Biochemist: The target is UPF0102 protein CT2262 from Chlorobaculum tepidum: MNAPQWLGAEGEKIAARHLAAKGYRIVARNYRFHRNEIDIIAFDGEALCFIEVKTRASLGKGHPAESVTRSKQKEIARAAAGYLASLDDPWITCRFDVIAVLALSIDERSIRKYEIEHIKAAFMVGDKG

The starting binder is an antibody Fv: VH: QVQLQQSGPRLVRPSQTLSLTCAISGDSSEDYVSFLSWIRQSPSRGLEWLGRTVEEDPDDNKYAVSVESRITVNPDTSRNQFTLQLNSVTPEDTALYYCARTEYSINGGSELQYWGQGTLVTVSS VL: QSALTQPASVSGSPGQSITISCTGTSSDIGRKGYVHWYQQHPDKAPKVLLYEVSKRASGVSSRFSGSKSGNTASLTISGLQAEDQADYHCQSLTSGYKWVFGGGTKLTVL

Here is the predicted structure of the unmutated complex.
Amino acid sequence: MNAPQWLGAEGEKIAARHLAAKGYRIVARNYRFHRNEIDIIAFDGEALCFIEVKTRASLGKGHPAESVTRSKQKEIARAAAGYLASLDDPWITCRFDVIAVLALSIDERSIRKYEIEHIKAAFMVGDKG
Amino acid sequence: QVQLQQSGPRLVRPSQTLSLTCAISGDSSEDYVSFLSWIRQSPSRGLEWLGRTVEEDPDDNKYAVSVESRITVNPDTSRNQFTLQLNSVTPEDTALYYCARTEYSINGGSELQYWGQGTLVTVSS
Amino acid sequence: QSALTQPASVSGSPGQSITISCTGTSSDIGRKGYVHWYQQHPDKAPKVLLYEVSKRASGVSSRFSGSKSGNTASLTISGLQAEDQADYHCQSLTSGYKWVFGGGTKLTVL
């Protein structure tokens, strides 16, 4: 059973507020490159972070946040390269993060209580070879 | 293996538009971002990069300042090809024209890895 | 205008070593950017010889090597052979993902 779309959108709002509170400078949300998307793109100081947000409801017996699959990692990496190609500075340091949002209680279409885990450098894009 | 094959006229009159086509064949990997470029070569200027599009994002185009007012590079993904249009040509645009492809990733890849065979275009009355 | 500077020609005898320079600016070669080298025989398209300063393309002899210091990159060919007679082009990447080429160097094997 799929989580409702509003739940993911609420989780992304929570993640964005978390990042802002931690001093990140958000530069894009829901960035699309061809068929690939990145939920949040933000600077952590000099590092440009490409962030996947995973939201689940504990009431639905969802599993804890899992590692991003290899297939999803490739999709995110390709979209990140597309974003970098649009910039003036091709030599920027990059990082791939995951933010897991666990909805503990829900009221109508709002997440009332939640836990959040920010996994910095959650995966690395593979080297050539 | 990716291969590039060029086509287009070899003689263009001054003030007209030069149009060339580059057809792409072979497997593309979804692991890369594809830059599709046009380059020209003349004895007086050597190799000169003119511009590129991004196959996966055709609205992201970059052009050399020297031609940016006259150039358009357009992908045609339905035919696996891309084109060069250079407006208002003069004899100074006479050159050997190449198309090229770069497979770019976050780990590198900014070299022009695949080249077309070249098309000598003469701009003359 | 951010064309890279190469000598117009270089010559050497079989068995010798030669070096071709490629000088740019702090905005291209001088950044953490990569320098690529292309070999072009007469009537043929250029092909990648070295990429990312010093990495050899597939099938390229270890006689070809590359280096970079500051704003200058160098291509060195040791054990010069007649088949090395060609044009050599350096290329870099500047801001905005724009490519820039050197003027090219004609290598003559005497």

Where do they meet?

Structural biologist: Along the target helix spanning A77 to S86 and the following loop through W91, flanked by F33, C94, F96 and the tail around K128. Binder residues carry HC or LC, for heavy or light chain, numbered sequentially along each; unprefixed residues are the target's. Every structure is computed, and every effect comes from comparing predicted interfaces rather than from measurement.

Biochemist: With the start as our reference, does HC V33W/I106V with LC R31M/G96Y improve complementarity?

Structural biologist: No, predicted binding worsens, and the mutant cannot be placed reliably. In the reference, HC V33 rests against F33 and A81, HC I106 occupies a hydrophobic patch around L84, and LC G96 hydrogen-bonds to the D88 backbone. Methionine cannot keep LC R31's salt bridge to D89, but no single change can be blamed.

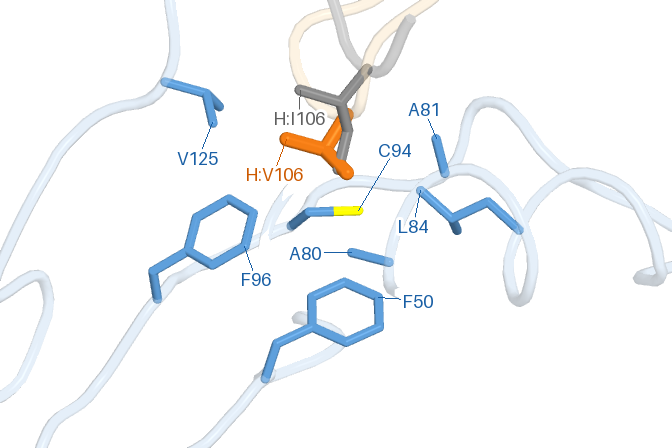
HC I106V near target L84, C94 and F96, with the old side chain gray, the new orange and target residues blue. Here and below, any dashes link polar atoms that lie close in one sampled model; only those that persist from model to model count as bonds in the text.

Biochemist: What does HC E30D/D60N/S105Y with LC Y97R do to complex formation?

Structural biologist: It is predicted to be favoured, making this the reference. LC R97 keeps tyrosine's contacts with A85 and P90 and adds hydrogen bonds to the L84 and L87 backbone; arginine suits the exposed carbonyls at a helix end. HC Y105 reaches K128, while the other changes leave their contacts as before. The credit cannot be divided.

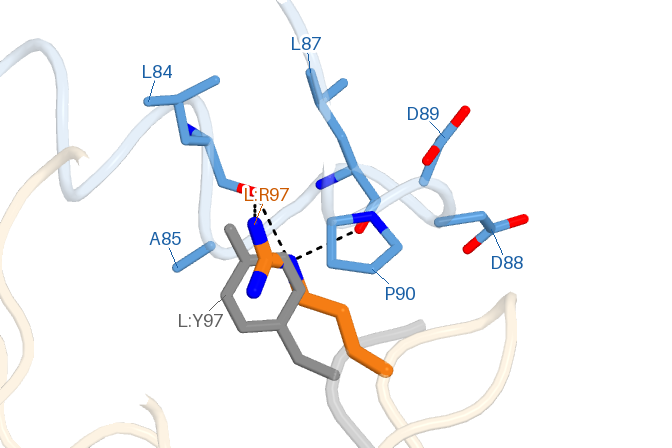
LC Y97R beside target L84, A85, L87 and P90.

Biochemist: Could LC K32W boost affinity?

Structural biologist: No, predicted binding stays about level. This CDR-L1 tryptophan lies against P90 and W91, exchanging a backbone hydrogen bond with W91 for a bond to D89, perhaps an even trade. The lysine stays.

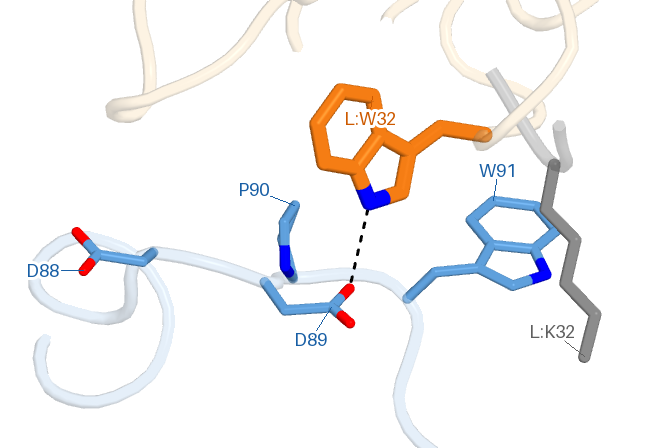
LC K32W beside target D89, P90 and W91.

Biochemist: Does HC N60H enhance binding?

Structural biologist: No, it reduces modelled binding. Histidine in CDR-H2 makes fuller contact with S86, but hydrogen bonds from LC G96 to D88 and LC R97 to L84 disappear. The ring may disturb the fit around the helix end.

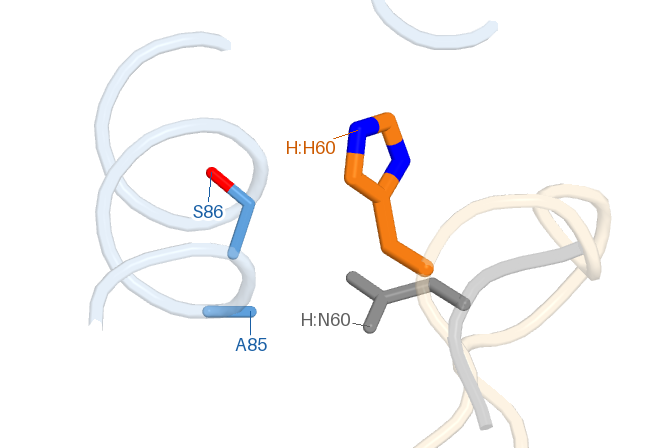
HC N60H beside target A85 and S86.

Biochemist: Does HC V33W/Y104L with LC Y34Q improve the fit?

Structural biologist: No, predicted binding is far worse, with no dependable arrangement. Both original HC residues touch A81, and LC Y34 meets W91. Tryptophan may crowd the helix, though that is not isolated.

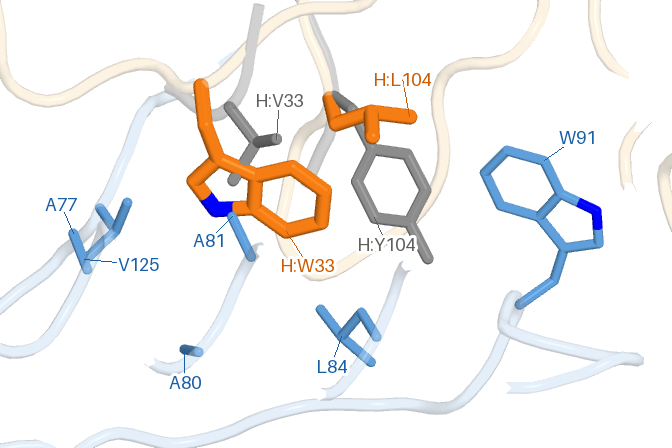
HC V33W/Y104L near target A81, L84 and W91, with the old binder laid onto the new pose.

Biochemist: How does HC V54I/I106V/G108S affect complex formation?

Structural biologist: The prediction favours it, and it becomes the reference. HC V106 in CDR-H3 gives up A77 but reaches C94 and V125, so the shorter side chain may seat better in that patch. HC I54 only grazes the target and HC S108 makes no lasting contact, though either could contribute indirectly.

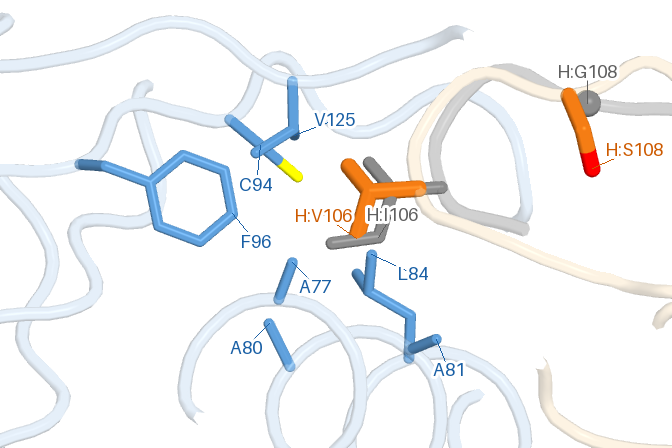
HC I106V/G108S with target A80, L84, C94, F96 and V125.

Biochemist: Could LC K32L strengthen binding?

Structural biologist: No, it is expected to stay about level, so the reference stands. Leucine covers W91 more fully, but LC R97 loses its backbone bond with D88.

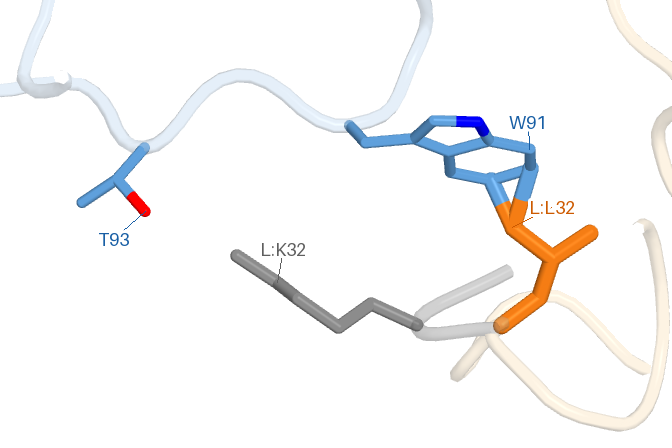
LC K32L beside target W91 and T93.

Biochemist: Does the HC Y32W mutant bind better?

Structural biologist: No, computed binding falls. This CDR-H1 position bonds to R78 through its backbone, which a larger ring does nothing obvious to help. New contacts appear nearby, but the LC R97 backbone bond with D88 goes; the cause remains unclear.

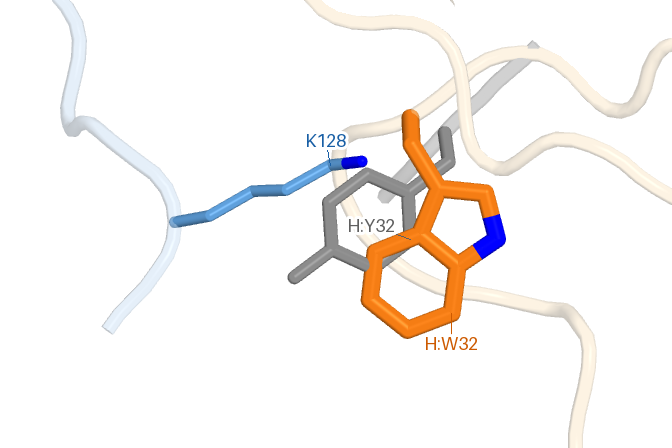
HC Y32W with target K128.

Biochemist: Does HC Y105S improve complementarity?

Structural biologist: Yes, predicted binding improves, and this reversion joins the reference. Serine surrenders the ring's packing against G126 and K128, while HC D31 gains a salt bridge to K74 and HC D57 meets F33. Less bulk may let other loops settle.

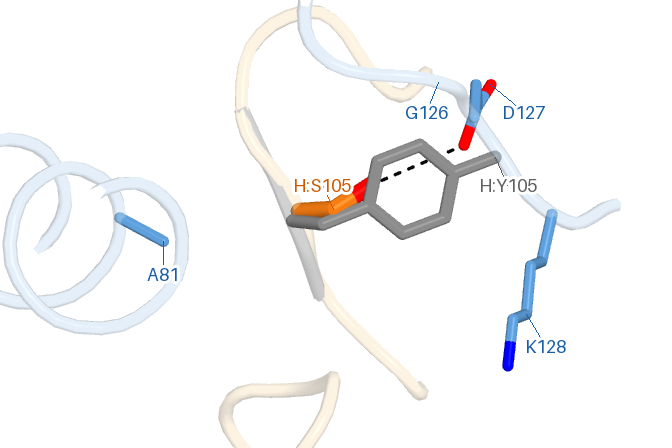
HC Y105S near target A81, G126 and K128.

Biochemist: What is the outlook for the complex with HC Y104L?

Structural biologist: Its formation is predicted to be strongly disfavoured. Tyrosine lies over A81, whereas leucine shifts to L84 and A85, and CDR-H2 loses packing with R78, F33 and S86. A flat ring over a small alanine probably helps position the binder on the helix.

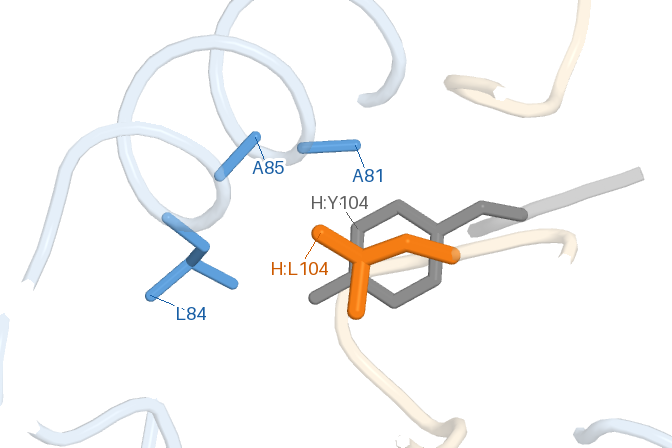
HC Y104L against target A81, L84 and A85.

Biochemist: Could HC D31V boost affinity?

Structural biologist: No, predicted binding drops. Valine cannot keep the salt bridge to K74, and HC E56 loses its own to R78. This basic stretch seems to prefer an acidic partner.

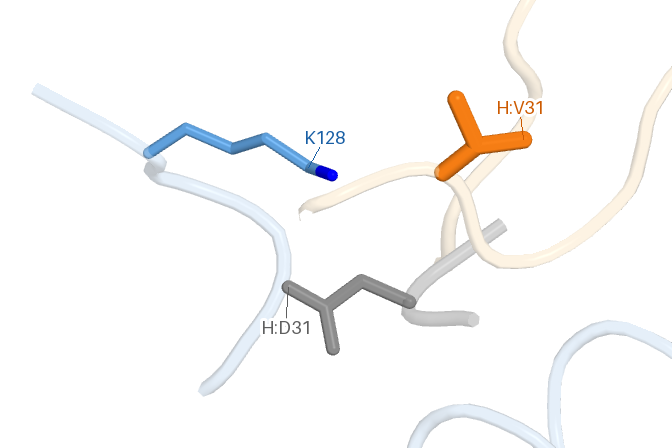
HC D31V with target K128, the old binder laid onto the new pose.

Biochemist: Does HC S105Y/V106I/G109P enhance binding?

Structural biologist: No, it greatly reduces modelled binding. HC Y105 reaches the tail, but HC I106 loses C94 and the K74 salt bridge goes. An earlier reference accommodates that tyrosine and isoleucine together, so suspicion falls on HC P109, which has no stable contact but could constrain CDR-H3.

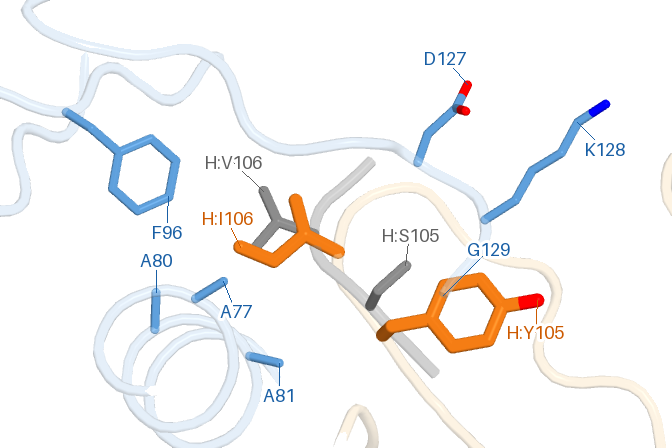
HC S105Y/V106I near target A80, F96, D127 and K128.

Biochemist: Does HC S110E improve the interface?

Structural biologist: Yes, predicted binding improves, giving a new reference. Serine has no persistent contact, glutamate merely brushes P90, and LC G96 loses its bond to D88. The contacts do not explain the gain.

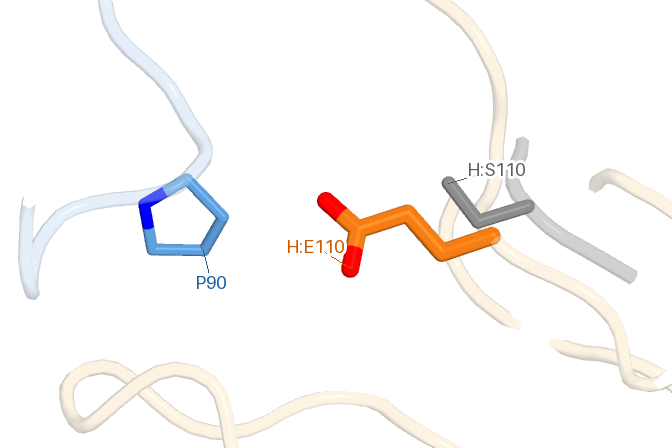
HC S110E near target P90.

Biochemist: How does complex formation respond to LC R97N?

Structural biologist: It is predicted to be disfavoured. Asparagine in CDR-L3 keeps the bond to L87 but loses those to L84 and D88, along with packing against A85 and P90. It seems too short to span the helix end.

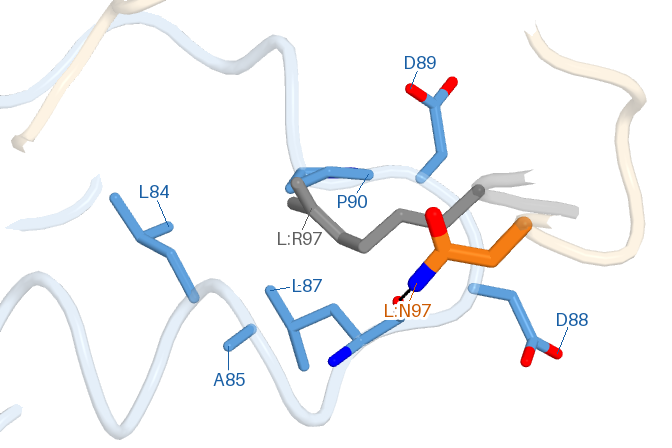
LC R97N beside target L84, L87, D88 and P90.

Biochemist: Could HC D30E tighten binding?

Structural biologist: No, it is expected to stay about level, and aspartate remains. Either acid bonds to R78 through its own backbone, which may be why length matters little.

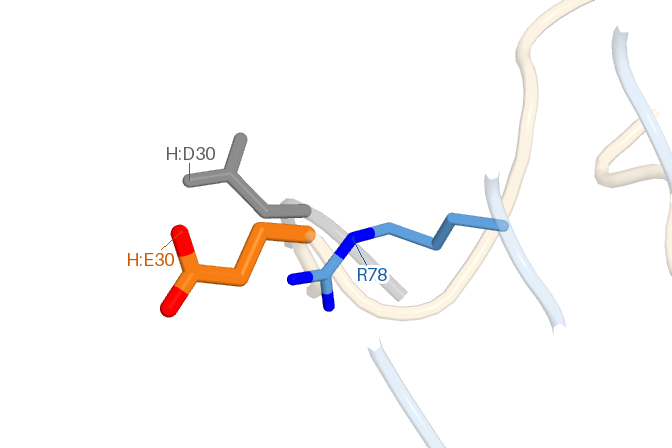
HC D30E beside target R78.

Biochemist: Does HC E55L/S105Y with LC K32Y enhance binding?

Structural biologist: Yes, computed binding improves, and this becomes the reference. HC Y105 lies against D127 and K128, LC Y32 maintains contact with W91, and HC L55 has no regular partner. Elsewhere, HC N60 and HC N107 gain bonds to the A85 and I92 backbones, respectively. Since HC Y105S helps on its own earlier, tyrosine's value may depend on context, or its companions may carry it.

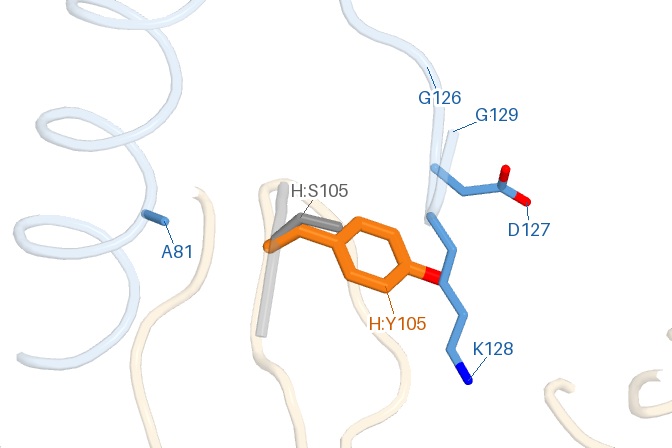
HC S105Y near target D127 and K128.

Biochemist: Does HC Y105S/V106I/Q113E improve complementarity?

Structural biologist: No, predicted binding is essentially unchanged, and the reference holds. HC E113 forms a salt bridge with K128, possibly offsetting the lost tyrosine packing and HC I106's missing contact with C94.

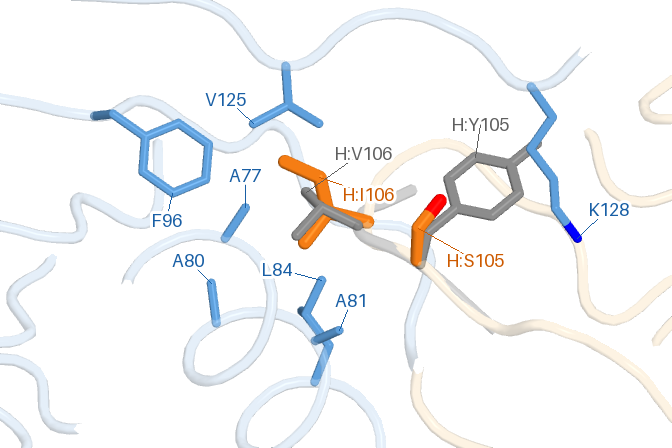
HC Y105S/V106I near target A81, L84, F96 and K128.

Biochemist: What does HC Y32D/V33Y/E110Y do to complex formation?

Structural biologist: It is predicted to be strongly disfavoured, with no trustworthy placement. The mutant removes the HC Y32 ring from K128 and adds bulk near F33, A81 and P90. Crowding at HC position 33 is again plausible but unproven.

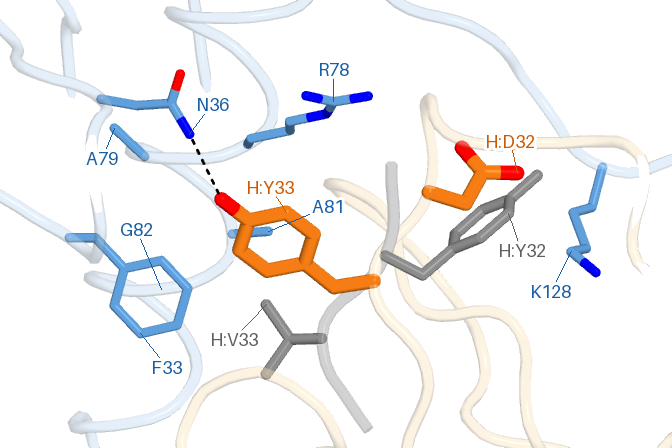
HC Y32D/V33Y near target F33, R78, A81 and K128.

Biochemist: Which design comes out best?

Structural biologist: The current reference, with a confidently modelled interface and far better predicted binding than the start. It carries HC E30D/V54I/E55L/D60N/S105Y/I106V/G108S/S110E and LC K32Y/Y97R: VH: QVQLQQSGPRLVRPSQTLSLTCAISGDSSDDYVSFLSWIRQSPSRGLEWLGRTILEDPDNNKYAVSVESRITVNPDTSRNQFTLQLNSVTPEDTALYYCARTEYYVNSGEELQYWGQGTLVTVSS VL: QSALTQPASVSGSPGQSITISCTGTSSDIGRYGYVHWYQQHPDKAPKVLLYEVSKRASGVSSRFSGSKSGNTASLTISGLQAEDQADYHCQSLTSGRKWVFGGGTKLTVL

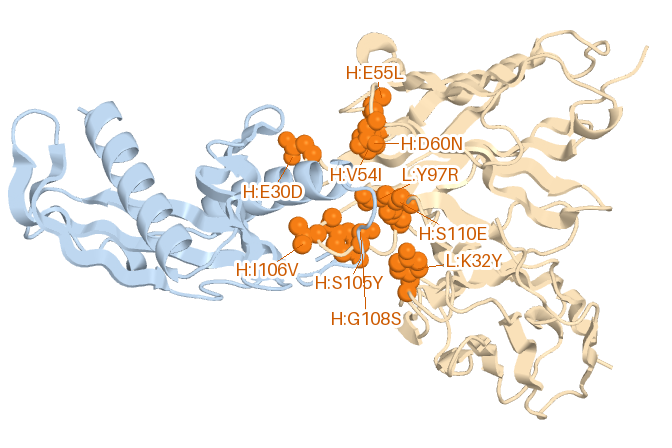
The whole final complex, target pale blue and binder pale orange, with side chains that differ from the start as orange spheres.

Biochemist: So what does this target want?

Structural biologist: Most clearly, the predictions favour tyrosine at HC 104 over A81, arginine at LC 97 reaching the backbone at the helix end, and aspartate at HC 31, although its K74 salt bridge comes and goes. The patch around L84 and F96 takes a branched hydrophobic residue at HC 106, perhaps preferably valine. Tyrosines at LC 32 and LC 34 cover W91, though LC 32 tolerates several side chains. Glutamate is favoured over serine at HC 110 for unclear reasons, and HC 105 can be serine or tyrosine, depending on its company.

The predictions argue against tryptophan at HC 32 and histidine at HC 60. On evidence from combined changes only, they also favour keeping HC 33 small and avoiding proline at HC 109.